Engineer: How does an antibody grip a mostly helical surface crowded with both acidic and basic side chains, where a charge that suits one residue may repel its neighbour? The target is a DUF86 domain-containing protein from Thermoprotei.

Target sequence: MIINSLIESLGEYTKRLEELTLDDWRALYAGVYLLQIQAQALIDIVVKGCSELGLKVEGYVEAGKKLMDVGIISKEEFEFYRRVVGFRNIAVHAYASIDLEIVRRIITEREFERVYYLALKIVNELKKRGIDP

Starting antibody Fv: VH: EVQLQESGPSLVKPSQTLSLTCSVTGDSVARHDWSWIRKFPGNKLEYMGYISYDGSATYHPSLKSRISITRDTSKNQHYLQLSSVTTEDTATYYCANYNLYYWGEGTLVTVSA VL: DIVLTQSPATLSVTPGDSVSLSCRASQSVSYYLHWYQQKSHESPRLLIKYAFKSVSGIPSRFSGSGSGTDFTLSINSVETEDFGMYFCQQDESSLRTFGGGTKLEIK

Here is the predicted structure of the unmutated complex.
């Protein structure tokens, strides 16, 4: 239920990022916001997935590592997830430190697409283990 | 809108350095990551490496000792150099963007005595 | 290296037939598998990203499916312009690899 709602929202954020044209400063800041909430949605899926598996976690990175340890995500997927957590932490807690050239690159190179497909993999792996999203 | 065009010699002698240029129009070389790919006779594709927006490059391990990917942002170009070539380096060489949506037309480079 | 094995190597069909091309990975690549078309004397063209995501400007007769290690590119009602080479490519890891290709040719 909650995990299905999160993946649907993440899909919407991903679609809006795909549609974004970076032609002025307003579009760039809309991009920052969309990337932030996309990152948070992935993190929430990972944390909720750990809870449904009975895994105790005390942090966002630890939650991703627990999913890797039980075989839900690969090592390379975990390293990508760590970078997503890192971006989210800067966007939420150190807003003035955001490197807007990195944001521009994430959007123009469509690196944000991988966030959605990682979430989709996690949801499907949870389903295989009998967890009803 | 983004267009890529390879240029350089079509014939290179063994032991020499193969040098190719990718000219980019429709966007800035400085804002993106850029790839080189080659296609051997027999339709085998090999991803050679890429240059990041910050100027650093990442290479296929089998080529690491002989490959260099560089750029000149003032000319809106990026470059491939492959040293100590042999006939096994005969291939069609492509430049592309990092996510491989946009490809150049390709240029055949023959390595022959 | 992640090896991508494409089958069949050659597929001979009549225009109007529907076909499926296979790509198998030596280890899981999740959804990070992409399909390209290359016609004679042309550069590769992206058809499908992330196993099944449509690419703008690509005819709807092209579709993809699969995840993990087994992937399929389907062409519903092949047209004469579809003949050529088809490649899969993975980027689950930074060491990207391509499959050996399937040649789609007229019967």
């Amino acid at each position: 239920m909650i995990i299905n709602s999160l993946i649907e929202s993440l899909g919407e954020y991903t679609k809006r990022l795909e549609e974004l044209t970076l032609d002025d400063w307003r579009a760039l800041y809309a991009g920052v916001y969309l990337l932030q909430i996309q990152a948070q949605a992935l993190i929430d899926i990972v944390v909720k997935g750990c809870s449904e598996l009975g895994l105790k976690v005390e942090g966002y990175v630890e939650a991703g590592k627990k999913l890797m340890d039980v075989g839900i995500i690969s090592k390379e997927e975990f390293e990508f997830y760590r970078r997503v957590v890192g971006f989210r932490n800067i966007a939420v807690h150190a807003y003035a430190s955001i490197d807007l050239e990195i944001v521009r690159r994430i959007i123009t190179e469509r690196e944000f697409e991988r966030v959605y497909y990682l979430a989709l993999k996690i949801v499907n792996e949870l389903k295989k283990r009998g967890i009803d999203p | 809108e983004v267009q890529l065009q390879e240029s350089g010699p079509s014939l290179v002698k063994p032991s020499q350095t193969l040098s190719l240029t990718c000219s980019v129009t429709g966007d800035s070389v400085a804002r993106h990551d850029w790839s080189w790919i080659r296609k051997f006779p027999g339709n085998k594709l090999e991803y050679m490496g890429y240059i990041s927006y910050d100027g650093s490059a990442t290479y296929h391990p089998s080529l690491k000792s002989r490959i260099s990917i560089t750029r000149d942002t003032s000319k809106n170009q990026h470059y491939l150099q492959l040293s100590s070539v042999t006939t096994e380096d005969t291939a069609t060489y492509y430049c592309a963007n990092y996510n491989l949506y946009y490809w150049g037309e390709g240029t055949l480079v023959t390595v022959s005595a | 290296d992640i090896v991508l094995t494409q089958s069949p190597a050659t597929l001979s069909v009549t225009p109007g037939d529907s076909v499926s091309l296979s790509c198998r990975a030596s280890q899981s690549v999740s959804y990070y598998l992409h399909w390209y078309q290359q016609k004679s004397h042309e550069s590769p063209r992206l058809l499908i990203k992330y196993a099944f995501k449509s690419v703008s400007g690509i005819p709807s007769r092209f579709s993809g499916s699969g995840s993990g290690t087994d992937f399929t590119l389907s062409i519903n009602s092949v047209e004469t312009e579809d003949f050529g080479m088809y490649f899969c490519q993975q980027d689950e890891s930074s060491l990207r690899t391509f499959g050996g290709g399937t040649k789609l040719e007229i019967k």

Analyst: Structures and binding changes here all come from prediction, with nothing measured in a laboratory. Numbering is sequential along each chain, and antibody residues are marked heavy or light. Initially, the heavy chain lies against target Arg104 to Glu109, while light-chain aromatics cover target Glu113 to Asn124. Each trial is compared with the reference, the best design so far.

Engineer: What does light Y31R+Y50W do to the starting design?

Analyst: Computed binding goes down sharply. In CDR-L1, light Tyr31 rests on target Tyr117, Leu120 and Lys121 and hydrogen-bonds to Asn124. In CDR-L2, light Tyr50 covers target Glu113 and Tyr117. The variant cannot be placed reliably, so its contacts are unknown and neither change can be singled out.

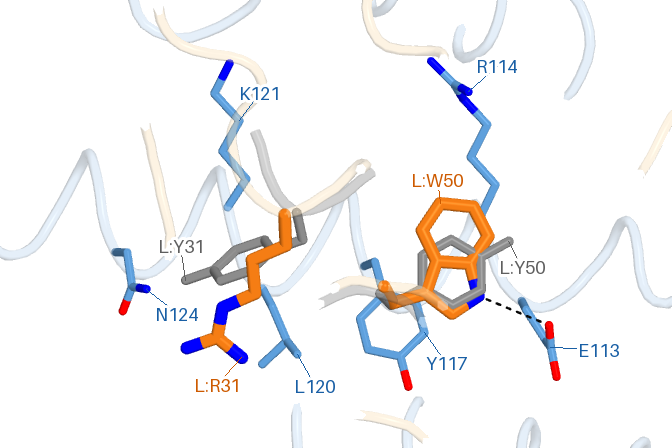
Light Y31R+Y50W near target Tyr117, Leu120 and Lys121, with old side chains gray, new ones orange and target residues blue. Throughout, dashed lines are the polar contacts of just the one model drawn; a bond that most other predictions lack is treated as absent in the text.

Engineer: And light S30G?

Analyst: The modelled interface improves, making this the reference. Light Ser30 in CDR-L1 hydrogen-bonds to target Glu77 and leans on Lys121, whereas glycine hardly reaches either. Glycine may let the loop settle differently: light Tyr32 trades its bond to target Glu77 for one to the Arg114 backbone.

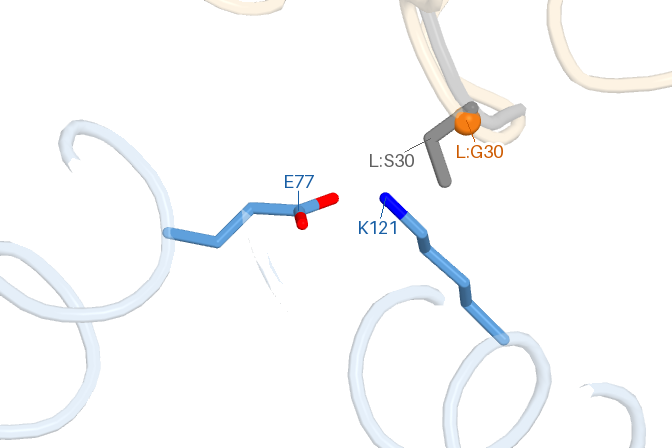
Light S30G with target Glu77 and Lys121.

Engineer: How does light S93K fare in CDR-L3?

Analyst: It is predicted to be harmful. Lysine keeps serine's contact with target Glu76 and adds a salt bridge, but light Tyr32 loses its new backbone bond and heavy Tyr98 leaves target Glu109. The added pair apparently fails to repay those losses.

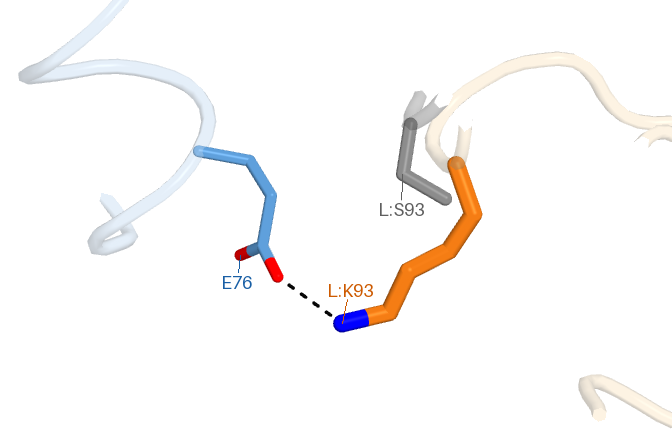
Light S93K with target Glu76.

Engineer: What about heavy Y98K in CDR-H3?

Analyst: Computed binding goes up, and the change joins the reference. Tyrosine lies against target Glu109, while lysine forms a salt bridge with Glu111, plausibly a better use of this acidic patch. Heavy Arg31 also gains contact with target Arg104 and a backbone hydrogen bond to Thr108.

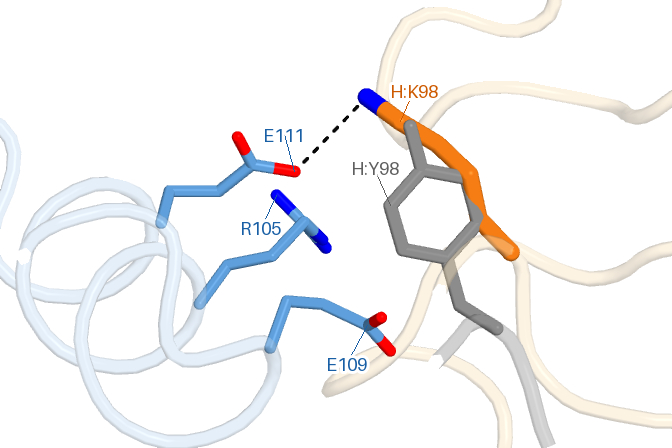
Heavy Y98K with target Arg105, Glu109 and Glu111.

Engineer: What happens with light S93R?

Analyst: It is predicted to be harmless, but no better, so serine stays. Arginine touches target Glu76 as serine does, forming no salt bridge. Light Ser94 gains a backbone hydrogen bond to that glutamate, without evident benefit.

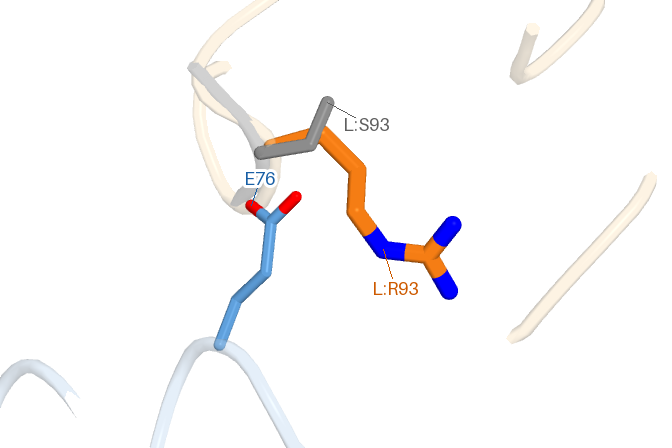
Light S93R with target Glu76.

Engineer: And heavy N99D + light S93R?

Analyst: This is expected to be a much weaker binder. Heavy Asn99 in CDR-H3 hydrogen-bonds to target Glu111 and the Glu109 backbone. Aspartate loses both bonds, CDR-H1 loses contacts too, and light Arg93 only grazes target Glu76. Since S93R alone is neutral, the likely cause is aspartate, which replaces a hydrogen-bond donor with a negative charge beside two glutamates.

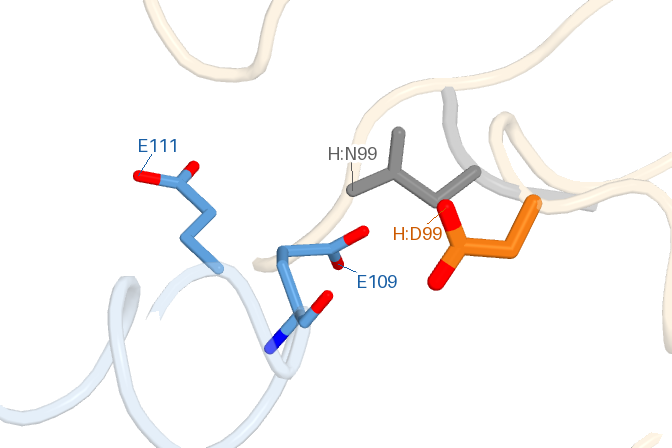
Heavy N99D with target Glu109 and Glu111.

Engineer: What does heavy D33S do in CDR-H1?

Analyst: The modelled interface deteriorates. Serine removes a like charge near target Glu111 and adds a hydrogen bond to Glu109, but gives up aspartate's salt bridge with Arg105. Heavy His32 also loses hold of target Glu109. The bridge and neighbouring contacts seem to outweigh the relief from repulsion.

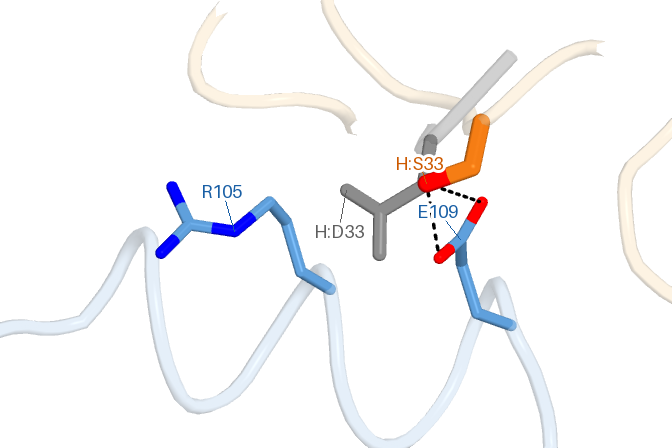
Heavy D33S with target Arg105 and Glu109.

Engineer: How about heavy Y53W in CDR-H2?

Analyst: Computed binding holds steady, and tyrosine stays. Both rings rest on target Ile102 and Arg105, so the larger one appears to find nothing more to grip.

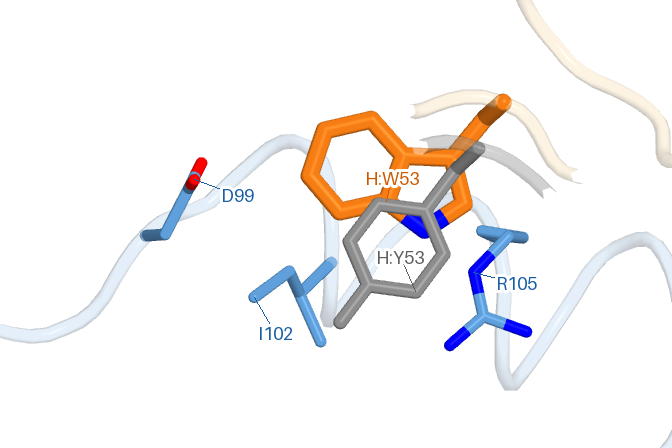
Heavy Y53W with target Ile102 and Arg105.

Engineer: What comes of heavy R31Q + light F52W?

Analyst: The pair is predicted to be very harmful. In CDR-H1, glutamine keeps arginine's contacts with target Arg104 and Thr108 while shedding its charge. In CDR-L2, tryptophan keeps phenylalanine's contact with target Tyr117 but loses Leu120, and light Tyr32 loses its backbone bond. That suggests a poorer light-chain fit, though the changes are not separated.

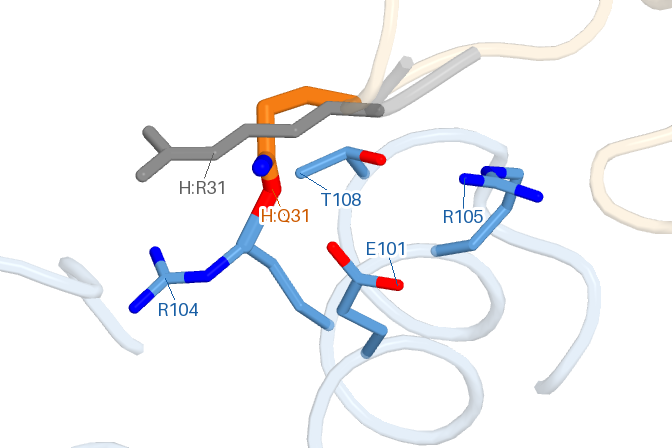
Heavy R31Q with target Arg104 and Thr108.

Engineer: And heavy D33S + light Y50S?

Analyst: Computed binding goes down steeply, and no trustworthy arrangement emerges. Beyond the aspartate that pairs with target Arg105, this removes a ring covering target Glu113, Arg114 and Tyr117. D33S alone costs less, so losing light Tyr50 probably adds to the damage.

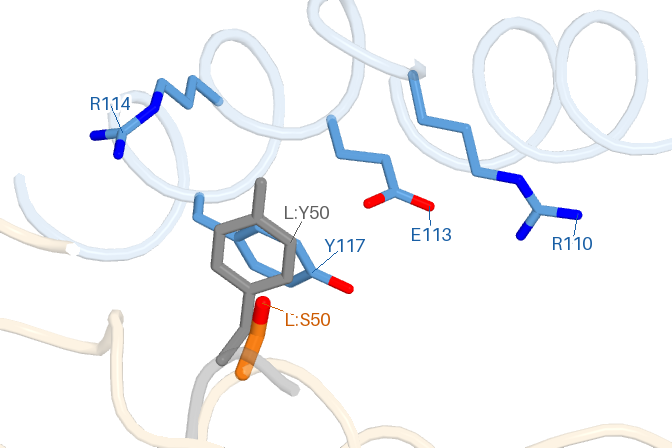
Light Y50S with target Glu113, Arg114 and Tyr117.

Engineer: What does heavy K98S give?

Analyst: A weaker binder is expected. Serine hydrogen-bonds to target Glu109 but forfeits the salt bridge to Glu111, and heavy Arg31 loses its Arg104 and Thr108 contacts on the target. Lysine beats both serine and tyrosine here, which points to its reach and positive charge.

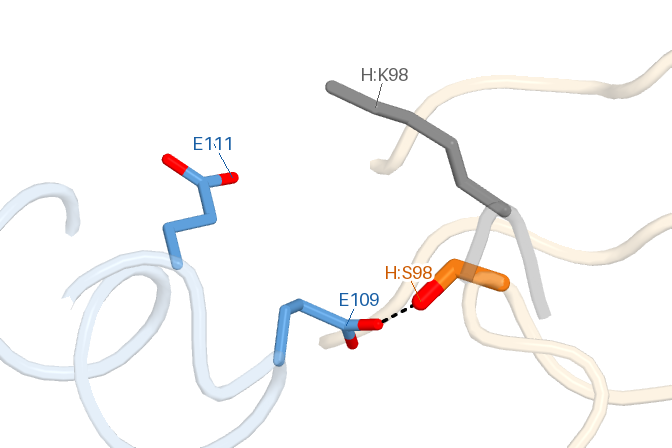
Heavy K98S with target Glu109 and Glu111.

Engineer: How does light S93K do now that the reference has heavy Lys98?

Analyst: Again, computed binding goes down. This time lysine touches target Glu76 without a salt bridge, and heavy Asp33 loses its bridge to target Arg105. The local contacts do not explain why lysine does worse than arginine.

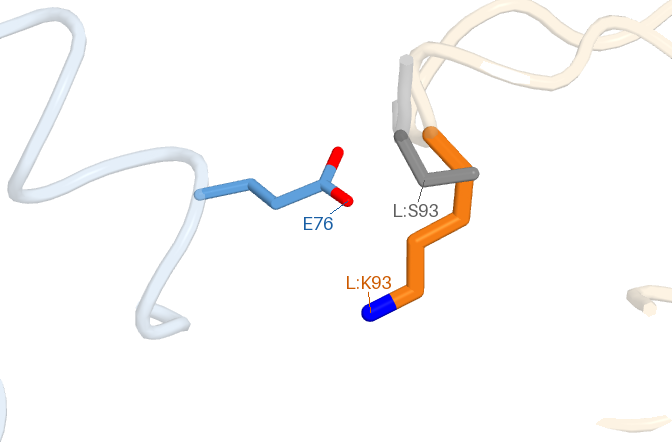
Light S93K with target Glu76.

Engineer: What about heavy N97Y + light Y32Q?

Analyst: The modelled interface deteriorates badly. In the reference, heavy Asn97 of CDR-H3 hydrogen-bonds to target Glu109, while light Tyr32 lies against target Glu77 and Arg114 and bonds to the latter's backbone. The variant's placement is too uncertain to read. Added bulk at one site or the lost ring at the other could be responsible.

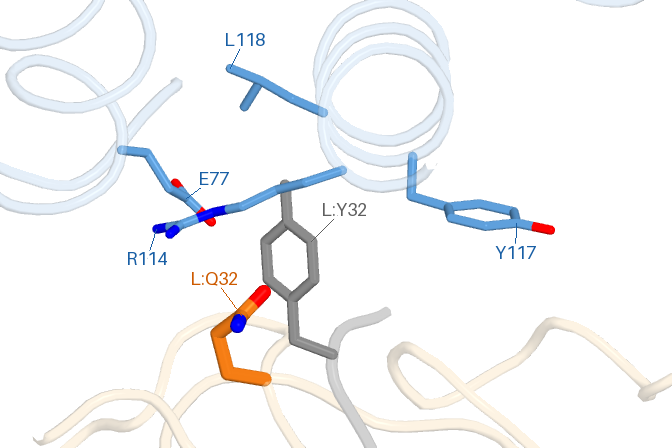
Light Y32Q with target Glu77 and Arg114.

Engineer: And light E92L+S93Q in CDR-L3?

Analyst: This is expected to be a stronger binder, and both changes enter the reference. Light Glu92 hydrogen-bonds to target Ser74 but sits near the like-charged Glu77. Leucine gives up that bond and nestles against target Glu76 and Glu77, while light Gln93 adds a hydrogen bond to Glu76. Less repulsion and the new bond may both contribute, but neither change is tested alone.

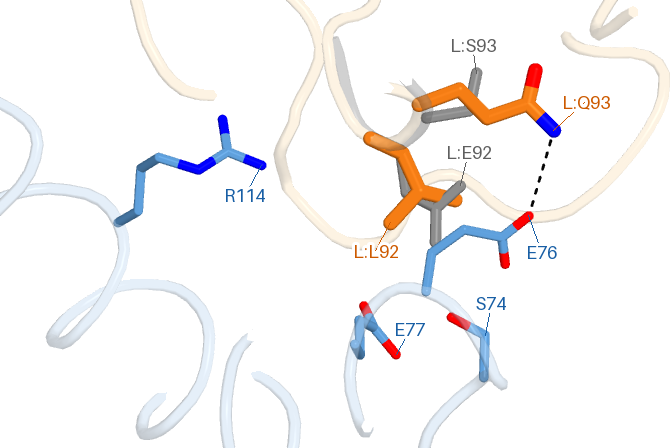
Light E92L+S93Q with target Ser74, Glu76 and Glu77.

Engineer: What does light K49A do in the framework?

Analyst: It is predicted to be harmless, with no gain, so lysine stays. Light Lys49 bridges to target Glu113 but lies close to Arg110. Alanine makes no lasting contact, and light Lys53 takes over both interactions and pairs with target Glu18, perhaps compensating.

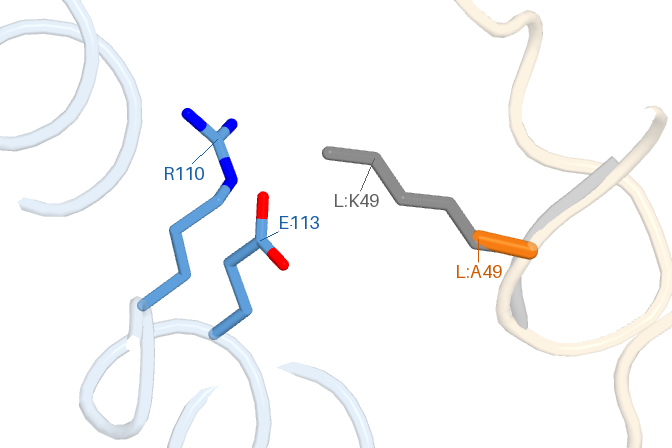
Light K49A with target Arg110 and Glu113.

Engineer: How about heavy Y53F + light S28E?

Analyst: Computed binding is essentially unchanged, and neither is kept. Phenylalanine still covers target Ile102 and Arg105, suggesting the hydroxyl is dispensable. Light position 28 in CDR-L1 only brushes target Lys121, whether it holds serine or glutamate.

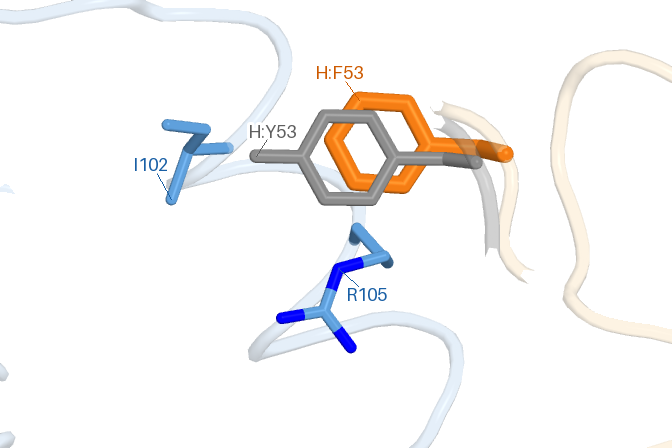
Heavy Y53F with target Ile102 and Arg105.

Engineer: And heavy R31Y?

Analyst: The modelled interface is about as good as before, so arginine stays. Tyrosine preserves the contact with target Arg104 and the backbone bond to Thr108, while heavy His32 and Tyr101 gain contacts with that threonine. Arginine's charge seems unnecessary, which casts more suspicion on light F52W in the earlier pair, without proving it.

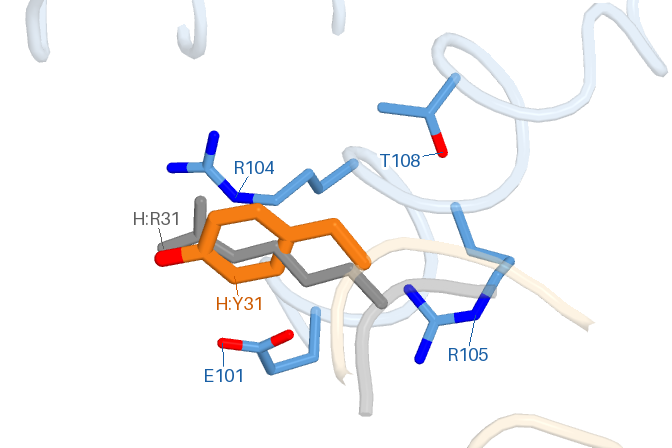
Heavy R31Y with target Arg104 and Thr108.

Engineer: Which design comes out best overall?

Analyst: The one with heavy Y98K and light S30G+E92L+S93Q. It is predicted to bind far better than the start, with a confidently modelled interface.

Final sequences: VH: EVQLQESGPSLVKPSQTLSLTCSVTGDSVARHDWSWIRKFPGNKLEYMGYISYDGSATYHPSLKSRISITRDTSKNQHYLQLSSVTTEDTATYYCANKNLYYWGEGTLVTVSA VL: DIVLTQSPATLSVTPGDSVSLSCRASQSVGYYLHWYQQKSHESPRLLIKYAFKSVSGIPSRFSGSGSGTDFTLSINSVETEDFGMYFCQQDLQSLRTFGGGTKLEIK

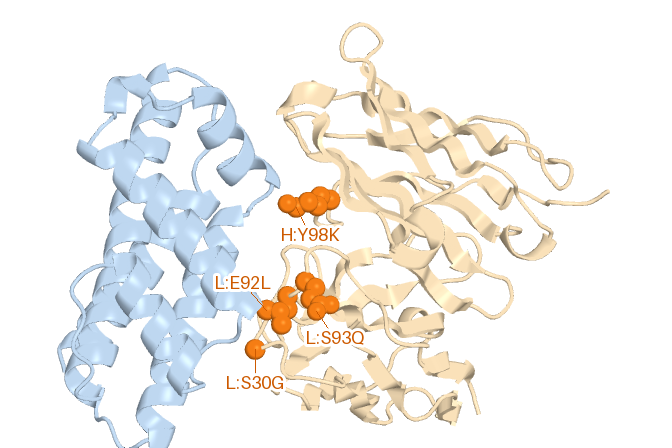
The whole final complex, with the target pale blue, the binder pale orange and side chains differing from the start as orange spheres.

Engineer: So what does this target want from a binder?

Analyst: On the heavy chain, the predictions favor precisely placed polar groups: Lys98 for target Glu111, Asp33 for target Arg105, and a neutral donor, Asn99, beside target Glu109 and Glu111. Heavy position 53 accepts any of the three aromatic rings tried, and heavy position 31 takes arginine or tyrosine.

On the light chain, they favor keeping Tyr31, Tyr32, Tyr50 and Phe52 over the target surface around Arg114, Tyr117 and Leu120, although the evidence comes from paired changes. They also favor light Gly30, and the uncharged light Leu92 and Gln93 against target Glu76 and Glu77.

They argue against an acid at heavy 99, serine at heavy 33 or 98, and lysine at light 93. An added salt bridge can still accompany a predicted loss, so judge each change by what happens across the whole interface.